Engineer: What is the target, and where does the binder sit on it?

Analyst: It is ribosome-binding factor A, a protein involved in small ribosomal subunit maturation, from a candidate division Zixibacteria bacterium. The site is a helical stretch and a nearby loop. All structures and outcomes here are computed predictions, with no experimental check.

Engineer: The target sequence is MKSFSRIDRLASQIKRTLSKLIINDPELPEGMIISITDVELTKDLRYGKVFYSVLGDDVMRDKASLYFEHQTKYLRMETASQIRVKFIPELKYLYDNSIERGQRINQLLDQIKHDRQQGTDQYSE

The starting binder, a nanobody, is QVQLQESGGGLVQAGGSLRLSCAASGSVSSLNVMTWYRQAPGKQREWVATMKVESRLKYASSVEGRFTLSRDNAKNTVYLQMNSLKPEDTAVYYCNLAEIYDTYWGQGTQVTVSS

Co-folded model of the target and the binder:
């Protein structure tokens, strides 16, 4: 049986609410498509990580990072209002590199094998 | 409107150093990302180094430890200090400025490293 904690329920509410706020935000640049992929909260509910992806290249990824830095106060206040709570956790927005992290782990394993046998490859974040 | 101008390229022997500049003119947003790319003949453009507002710096593994980013805020200029240059660093180096709503490219500066 999988049980959901109060933390998990709040994280899901934040994820859903942020997704709706972002797509409807008039400050969202035209053509920018952001997906919230996960929300992780601390046990004391004071802090949270919001993982996101964005459609496009590295330049679009950089612009999305700037968008969140610009809008973080608005998004937090409006999320709290829509969930009808006085406070939500302070949120930090992080690019979701779970696909890249899996690829990086595989590349690191391949590099260890190549280094033992003479080869090296570069990897990037 | 922002305009970018790269400078500081040239011919240098392997092991030498160059300092590239990317000067931004016009109304530059305080929220921006400055990135250096390079493109060698017959190859695709590749990422070199990135500076985000608040001094977050990232380098491609091929240049880490040899290249250093810095900024002069009074001149709206980002510098790429390139040390221990290798022939494989030969390329046209481009500066990119990304803002929330706009993206700008410079025209590039040639770096040639001879053996």
């Amino acid at each position: 049986m999988k049980s959901f904690s109060r933390i998990d329920r709040l994280a899901s509410q934040i994820k859903r609410t942020l997704s709706k706020l972002i797509i409807n935000d008039p400050e969202l640049p035209e053509g920018m498509i952001i997906s919230i992929t996960d929300v992780e909260l601390t046990k004391d509910l004071r802090y949270g990580k919001v993982f996101y992806s964005v459609l496009g290249d590295d330049v679009m990824r950089d612009k999305a990072s700037l968008y969140f830095e610009h809008q973080t106060k608005y998004l937090r206040m409006e999320t709290a209002s829509q969930i009808r709570v006085k406070f939500i956790p302070e949120l930090k927005y992080l690019y979701d590199n779970s696909i890249e992290r899996g690829q990086r782990i595989n590349q690191l394993l391949d590099q260890i094998k190549h280094d033992r046998q003479q080869g090296t490859d570069q990897y990037s974040e | 409107q922002v305009q970018l101008q790269e400078s500081g390229g040239g011919l240098v022997q392997a092991g030498g150093s160059l300092r590239l500049s990317c000067a931004a003119s016009g109304s530059v947003s305080s929220l921006n990302v400055m990135t250096w790319y390079r493109q060698a003949p017959g190859k695709q453009r590749e990422w070199v180094a990135t500076m985000k507002v608040e001094s977050r710096l990232k380098y491609a593994s091929s240049v880490e430890g040899r290249f250093t980013l810095s900024r002069d805020n009074a001149k709206n200029t980002v510098y790429l200090q390139m040390n221990s240059l290798k022939p494989e660093d030969t390329a046209v180096y481009y500066c990119n400025l990304a803002e929330i709503y706009d993206t700008y490219w410079g025209q590039g500066t040639q770096v040639t490293v001879s053996s």

Numbering is sequential along each chain. What do the binder substitutions V53F/E99Y do?

Analyst: V53 in CDR2 has no lasting contact, and E99 in CDR3 grazes the target's K63 and L66. The variant is strongly disfavored by the calculation. It has no reliable docked position, so the contacts cannot explain the loss.

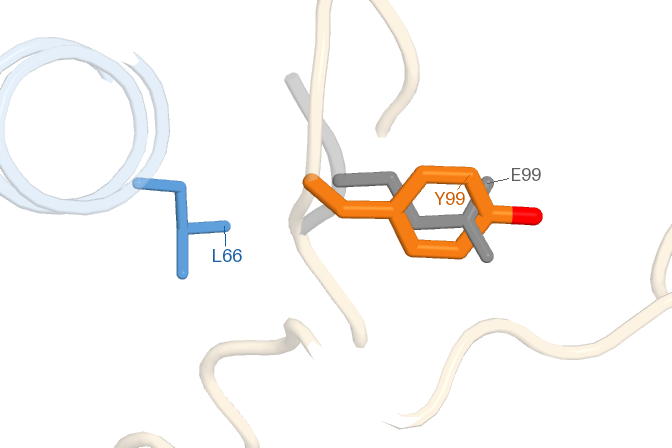
E99Y overlaid on the parent's pose near target L66, with the old side chain gray, the new one orange and target residues blue. In every panel, a dashed line is a polar contact in that particular model; only those that persist from model to model count as bonds in the text.

Engineer: What about A98M/I100V/D102N, all in CDR3?

Analyst: I100 rests against the target's P29, L66, Y67 and H70. A98 brushes V59, K63 and L66, and D102 brushes K63. This is a large predicted loss, with uncertain placement. Valine may be too short for that largely hydrophobic patch, though its effect is not isolated.

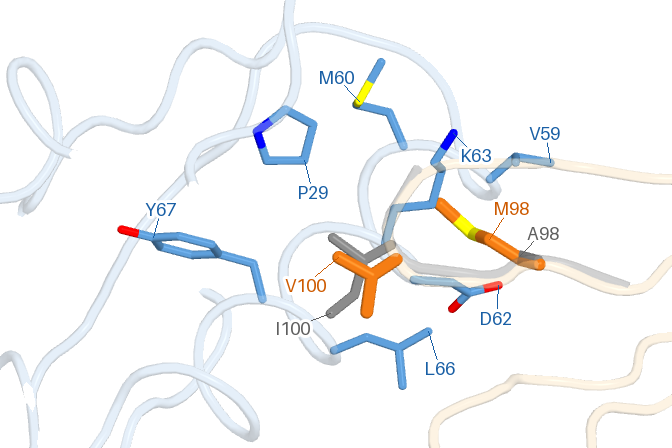
I100V and A98M overlaid on the parent's pose, near target P29, V59, L66 and Y67.

Engineer: And L31V/K52V/E99Q/T103D?

Analyst: L31 in CDR1 lies against the target's E69 and H70. K52 in CDR2 hydrogen-bonds to S65 and forms a salt bridge with E69. E99 grazes K63 and L66, and T103 hydrogen-bonds to K63. The set is expected to hurt badly, and no dependable pose emerges. Valine cannot make lysine's polar bonds, which may contribute.

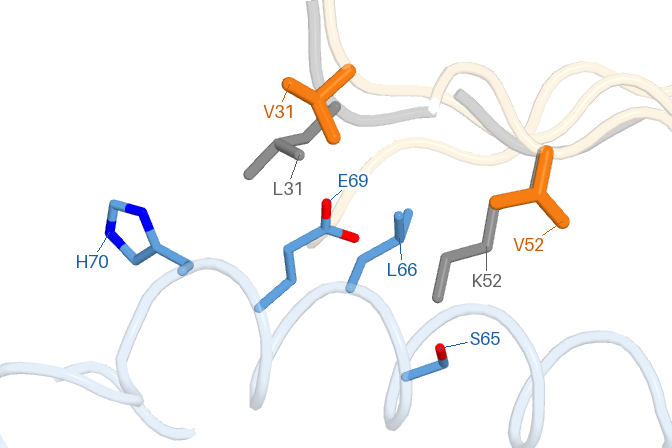
L31V and K52V overlaid on the parent's pose, near target S65, L66, E69 and H70.

Engineer: How does L31F/N32A/I100L fare?

Analyst: L31 meets the target's E69 and H70, N32 skims L66, and I100 covers the patch from P29 to H70. The variant is a much poorer predicted binder. Its docking is unresolved, and no single substitution can be blamed.

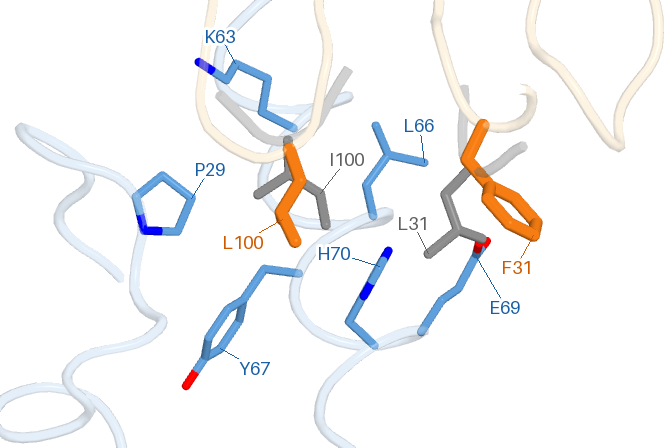
I100L and L31F with target P29, L66, Y67, E69 and H70.

Engineer: What happens with V33T/N96D/E99N/Y101W?

Analyst: V33 in CDR1 contacts the target's D62 and L66. N96 lightly touches V59, as E99 does K63 and L66. Y101 leans on P29 and hydrogen-bonds to E27, including its backbone. These substitutions are predicted to impair binding severely, leaving the pose uncertain. Losing the tyrosine hydroxyl, or making position 33 polar beside L66, could matter.

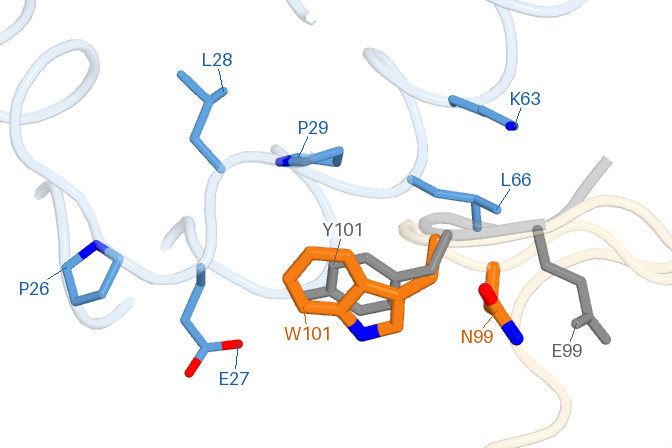
Y101W and E99N with target E27, P29, K63 and L66.

Engineer: And V53F/S55G/E99T/D102G?

Analyst: V53 and S55 make no regular contact, while E99 and D102 sit at the fringe, near the target's K63. The calculation disfavors this heavily and gives no trustworthy pose. The old contacts are too faint to explain why.

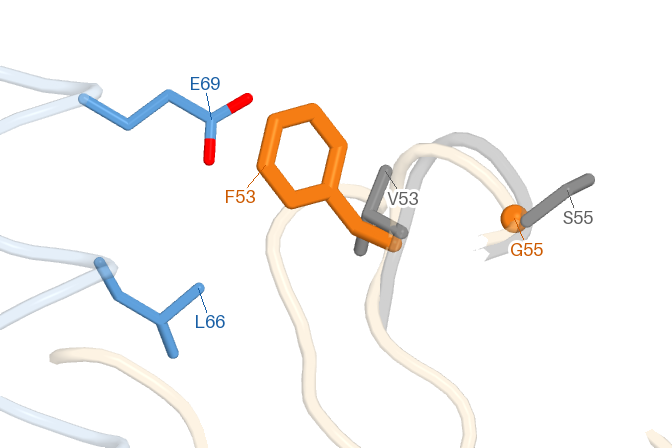
V53F and S55G overlaid on the parent's pose, near target L66 and E69.

Engineer: What does I100W/D102Y do?

Analyst: It replaces the isoleucine over the target's P29, L66, Y67 and H70, and the aspartate grazing K63. The result is a steep predicted loss without a settled pose. Tryptophan may be too bulky there, but the tyrosine could also be responsible.

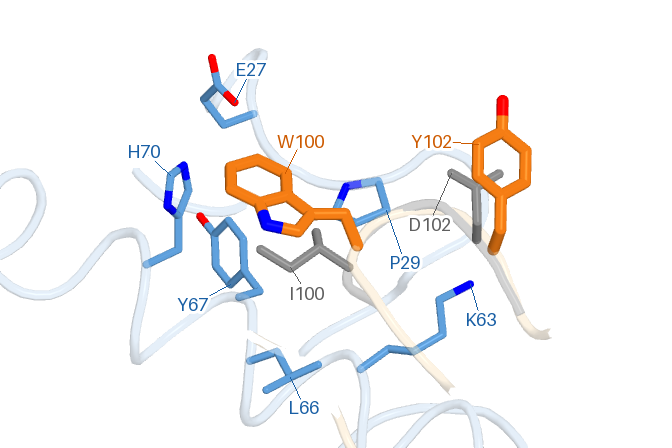
I100W and D102Y overlaid on the parent's pose, near target P29, K63, L66, Y67 and H70.

Engineer: How about N32L/V33F/D102G?

Analyst: N32 skims the target's L66, V33 sits against D62 and L66, and D102 just reaches K63. This is a far poorer predicted binder, with no convincing placement. A ring at 33 might crowd the target helix.

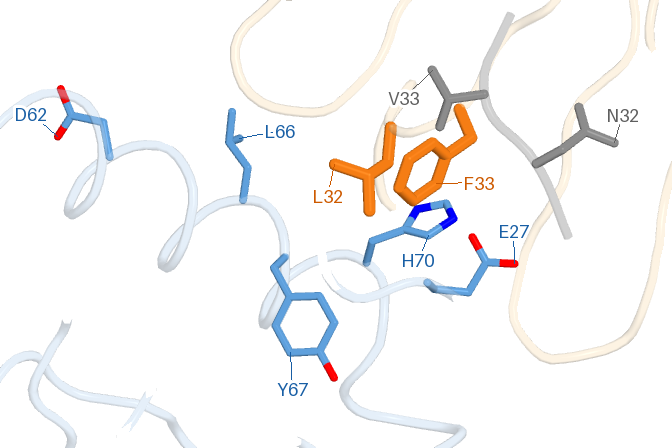
V33F and N32L with target D62, L66, Y67 and H70.

Engineer: And T35H/A98G/I100V/Y101V?

Analyst: T35 brushes the target's D62, and A98 brushes V59, K63 and L66. I100 and Y101 both meet P29, with I100 also on the helix and Y101 bonded to E27. The combination is expected to hurt greatly, and docking is unreliable. Shrinking these CDR3 side chains plausibly removes both packing and hydrogen bonds.

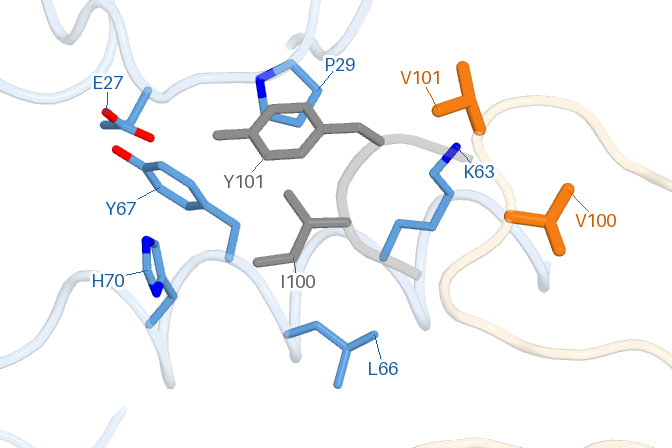
I100V and Y101V overlaid on the parent's pose, near target E27, P29, L66, Y67 and H70.

Engineer: What about L31I/K52Q/E99T?

Analyst: L31 touches the target's E69 and H70, K52 bonds to S65 and E69, and E99 grazes K63 and L66. The predicted loss is large, and the pose is undetermined. Every variant replacing E99 so far fares badly, so it may matter beyond its contacts, though it never changes alone.

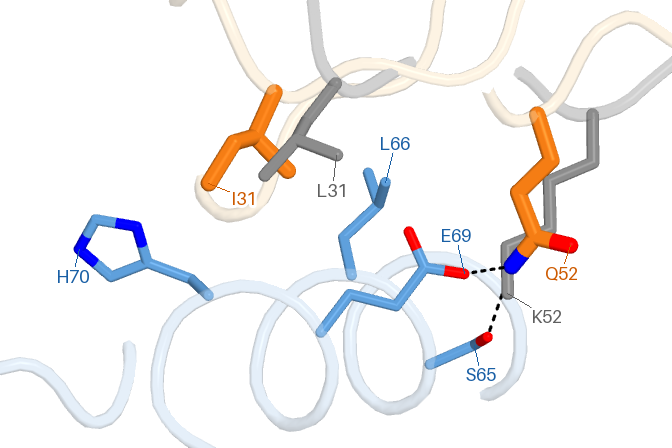
K52Q and L31I with target S65, L66, E69 and H70.

Engineer: What comes of V33I/V53F/E54D/I100L?

Analyst: V33 contacts the target's D62 and L66, V53 has no regular partner, E54 lies near the like-charged E69, and I100 covers P29, L66, Y67 and H70. The variant is favored by the calculation and becomes the parent sequence.

I33 keeps valine's contacts, F53 reaches L66 and E69, and the shorter D54 no longer sits close to E69. L100 holds P29, Y67 and H70. The binder's L31 picks up L66 and its T103 meets V59, while K52 loses its bonds to S65 and E69. More hydrophobic cover and less repulsion probably help. V53F and I100L also appear in earlier losses, so their partners seem to matter.

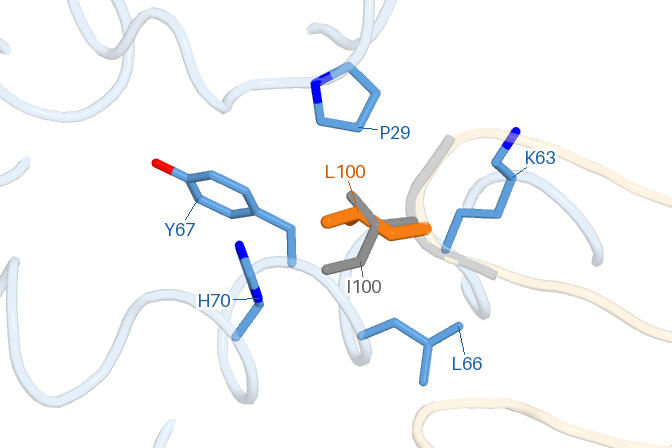
I100L with target P29, K63, L66, Y67 and H70.

Engineer: What does K52Y/A98L do?

Analyst: K52 now lacks a lasting contact, and A98 only brushes the target's D62, K63 and L66. The pair is predicted to improve binding, and both are carried forward.

Y52 lies against D62 and hydrogen-bonds to it, while L98 nestles among V59, D62, K63 and L66. The pose shifts: the binder's F53 gains S65, L100 regains L66, and T103 leaves V59. Leucine likely fills space that alanine leaves open, and tyrosine offers the acid a hydroxyl, but their contributions cannot be separated.

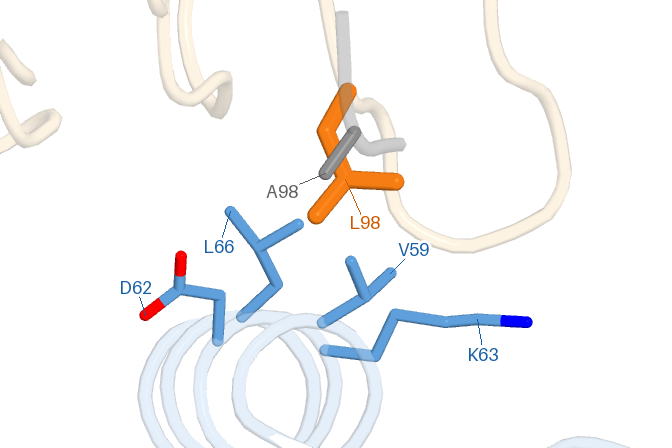
A98L with target V59, D62, K63 and L66.

Engineer: And L31D/L100T/Y101D?

Analyst: L31 contacts the target's L66, E69 and H70. L100 covers P29, L66, Y67 and H70, and Y101 holds E27 and P29. The calculation sharply disfavors the variant and cannot place it reliably. It probably gives up hydrophobic packing while bringing acids toward E69 and E27.

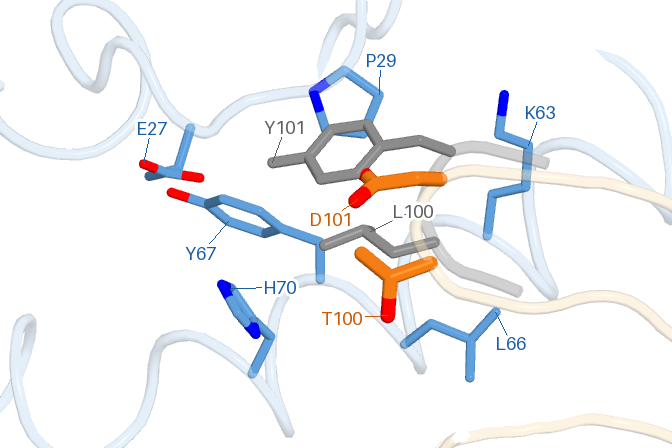
L100T and Y101D overlaid on the parent's pose, near target E27, P29, L66, Y67 and H70.

Engineer: How does L100F/Y101K compare?

Analyst: L100 spans the target's P29 and the helix, and Y101 rests on P29 while hydrogen-bonding to E27. This is a large predicted loss. F100 keeps leucine's contacts and adds E27. K101 forms a salt bridge with E27 but lacks tyrosine's backbone hydrogen bond and P29 contact. Charge pairing may be a poor trade for those, or phenylalanine may fit less well.

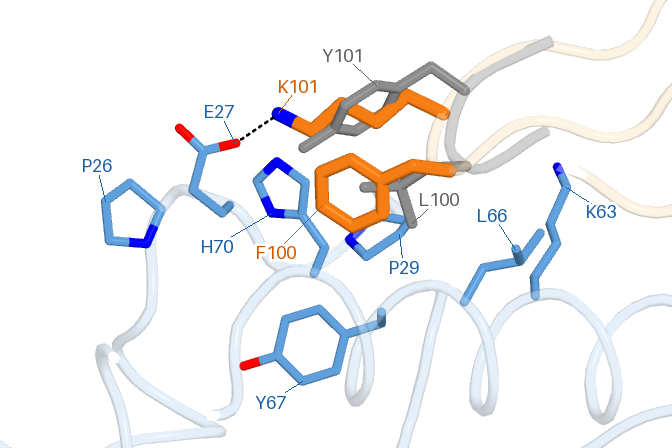
L100F and Y101K with target E27, P29, L66, Y67 and H70.

Engineer: What about L31I/F53V/L98V?

Analyst: All three contact the target's L66. L31 also meets E69 and H70, F53 meets S65 and E69, and L98 meets V59, D62 and K63. The variant is a much poorer predicted binder.

I31 and V53 only graze the helix, and V98 no longer reaches V59. The binder's T103 picks up V59, but Y52 loses D62 altogether. The new side chains all branch next to the backbone and likely lack the reach or shape to enclose L66.

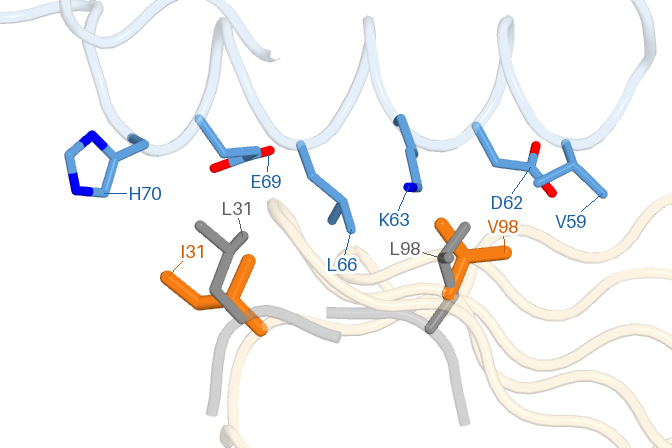
L98V and L31I with target V59, D62, K63, L66, E69 and H70.

Engineer: And N32Y/D102G/T103D?

Analyst: N32 skims the target's L66, and neither D102 nor T103 has a persistent contact at this stage. The set gives a predicted gain and joins the parent sequence. Y32 still only skims L66, and G102 and D103 remain unengaged, so contacts do not account for it. Loop shape might, although D102G and T103D also occur in earlier losses.

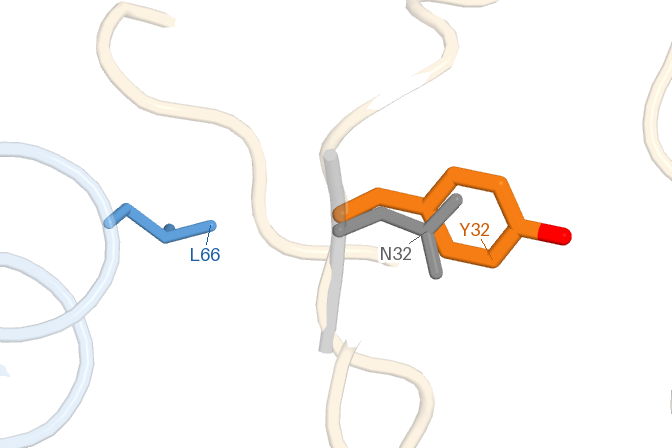
N32Y with target L66.

Engineer: What does Y32R/Y52D/S55G do?

Analyst: Y32 grazes the target's L66, Y52 lies against D62 with a hydrogen bond, and S55 has no regular partner. The variant is expected to hurt, so the parent sequence stays. R32 still grazes L66, while D52 and G55 make no lasting contact. The likeliest cost is trading D62's tyrosine partner for a short side chain that shares D62's charge.

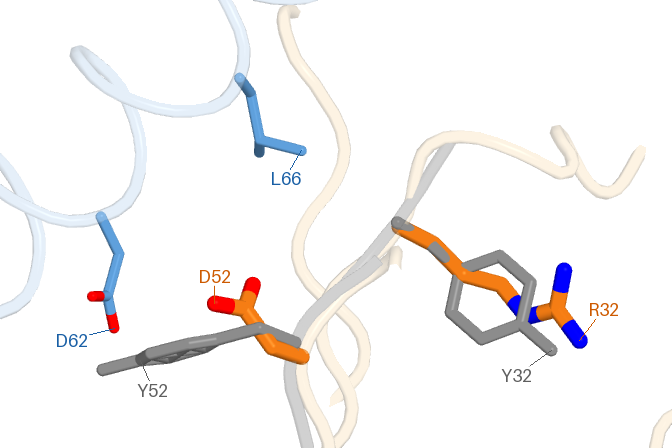
Y52D and Y32R with target D62 and L66.

Engineer: Which design is best overall?

Analyst: The one carrying N32Y/V33I/K52Y/V53F/E54D/A98L/I100L/D102G/T103D. It is a far better predicted binder than the start, and its interface is modelled with confidence.

Its sequence is QVQLQESGGGLVQAGGSLRLSCAASGSVSSLYIMTWYRQAPGKQREWVATMYFDSRLKYASSVEGRFTLSRDNAKNTVYLQMNSLKPEDTAVYYCNLLELYGDYWGQGTQVTVSS

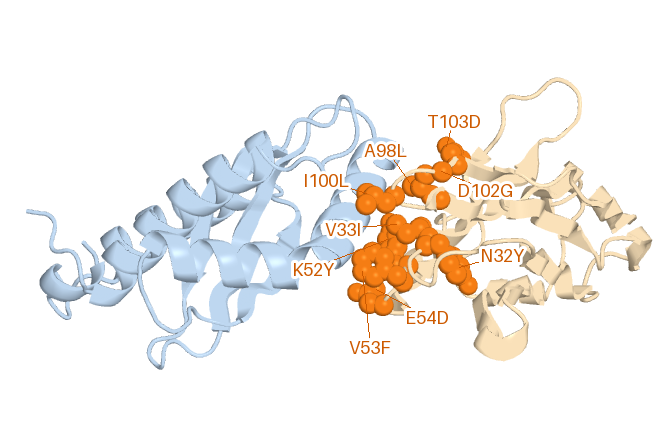
The whole final complex, with the target pale blue, the binder pale orange and side chains that differ from the start as orange spheres.

Engineer: What does this target want from a binder?

Analyst: The predictions favor hydrophobic side chains surrounding the target's L66: leucine at binder positions 31, 98 and 100, isoleucine at 33 and phenylalanine at 53. L98 extends that cover to V59, and L100 to P29, Y67 and H70. They also favor tyrosines that combine packing with hydrogen bonds to the target's acids, Y52 to D62 and Y101 to E27.

They disfavor variants that shorten these side chains, put large rings at 31, 33 or 100, replace Y101 or E99, or bring acids toward the target's E27, D62 or E69. Every substitution comes in a group, so these preferences are inferred from combinations.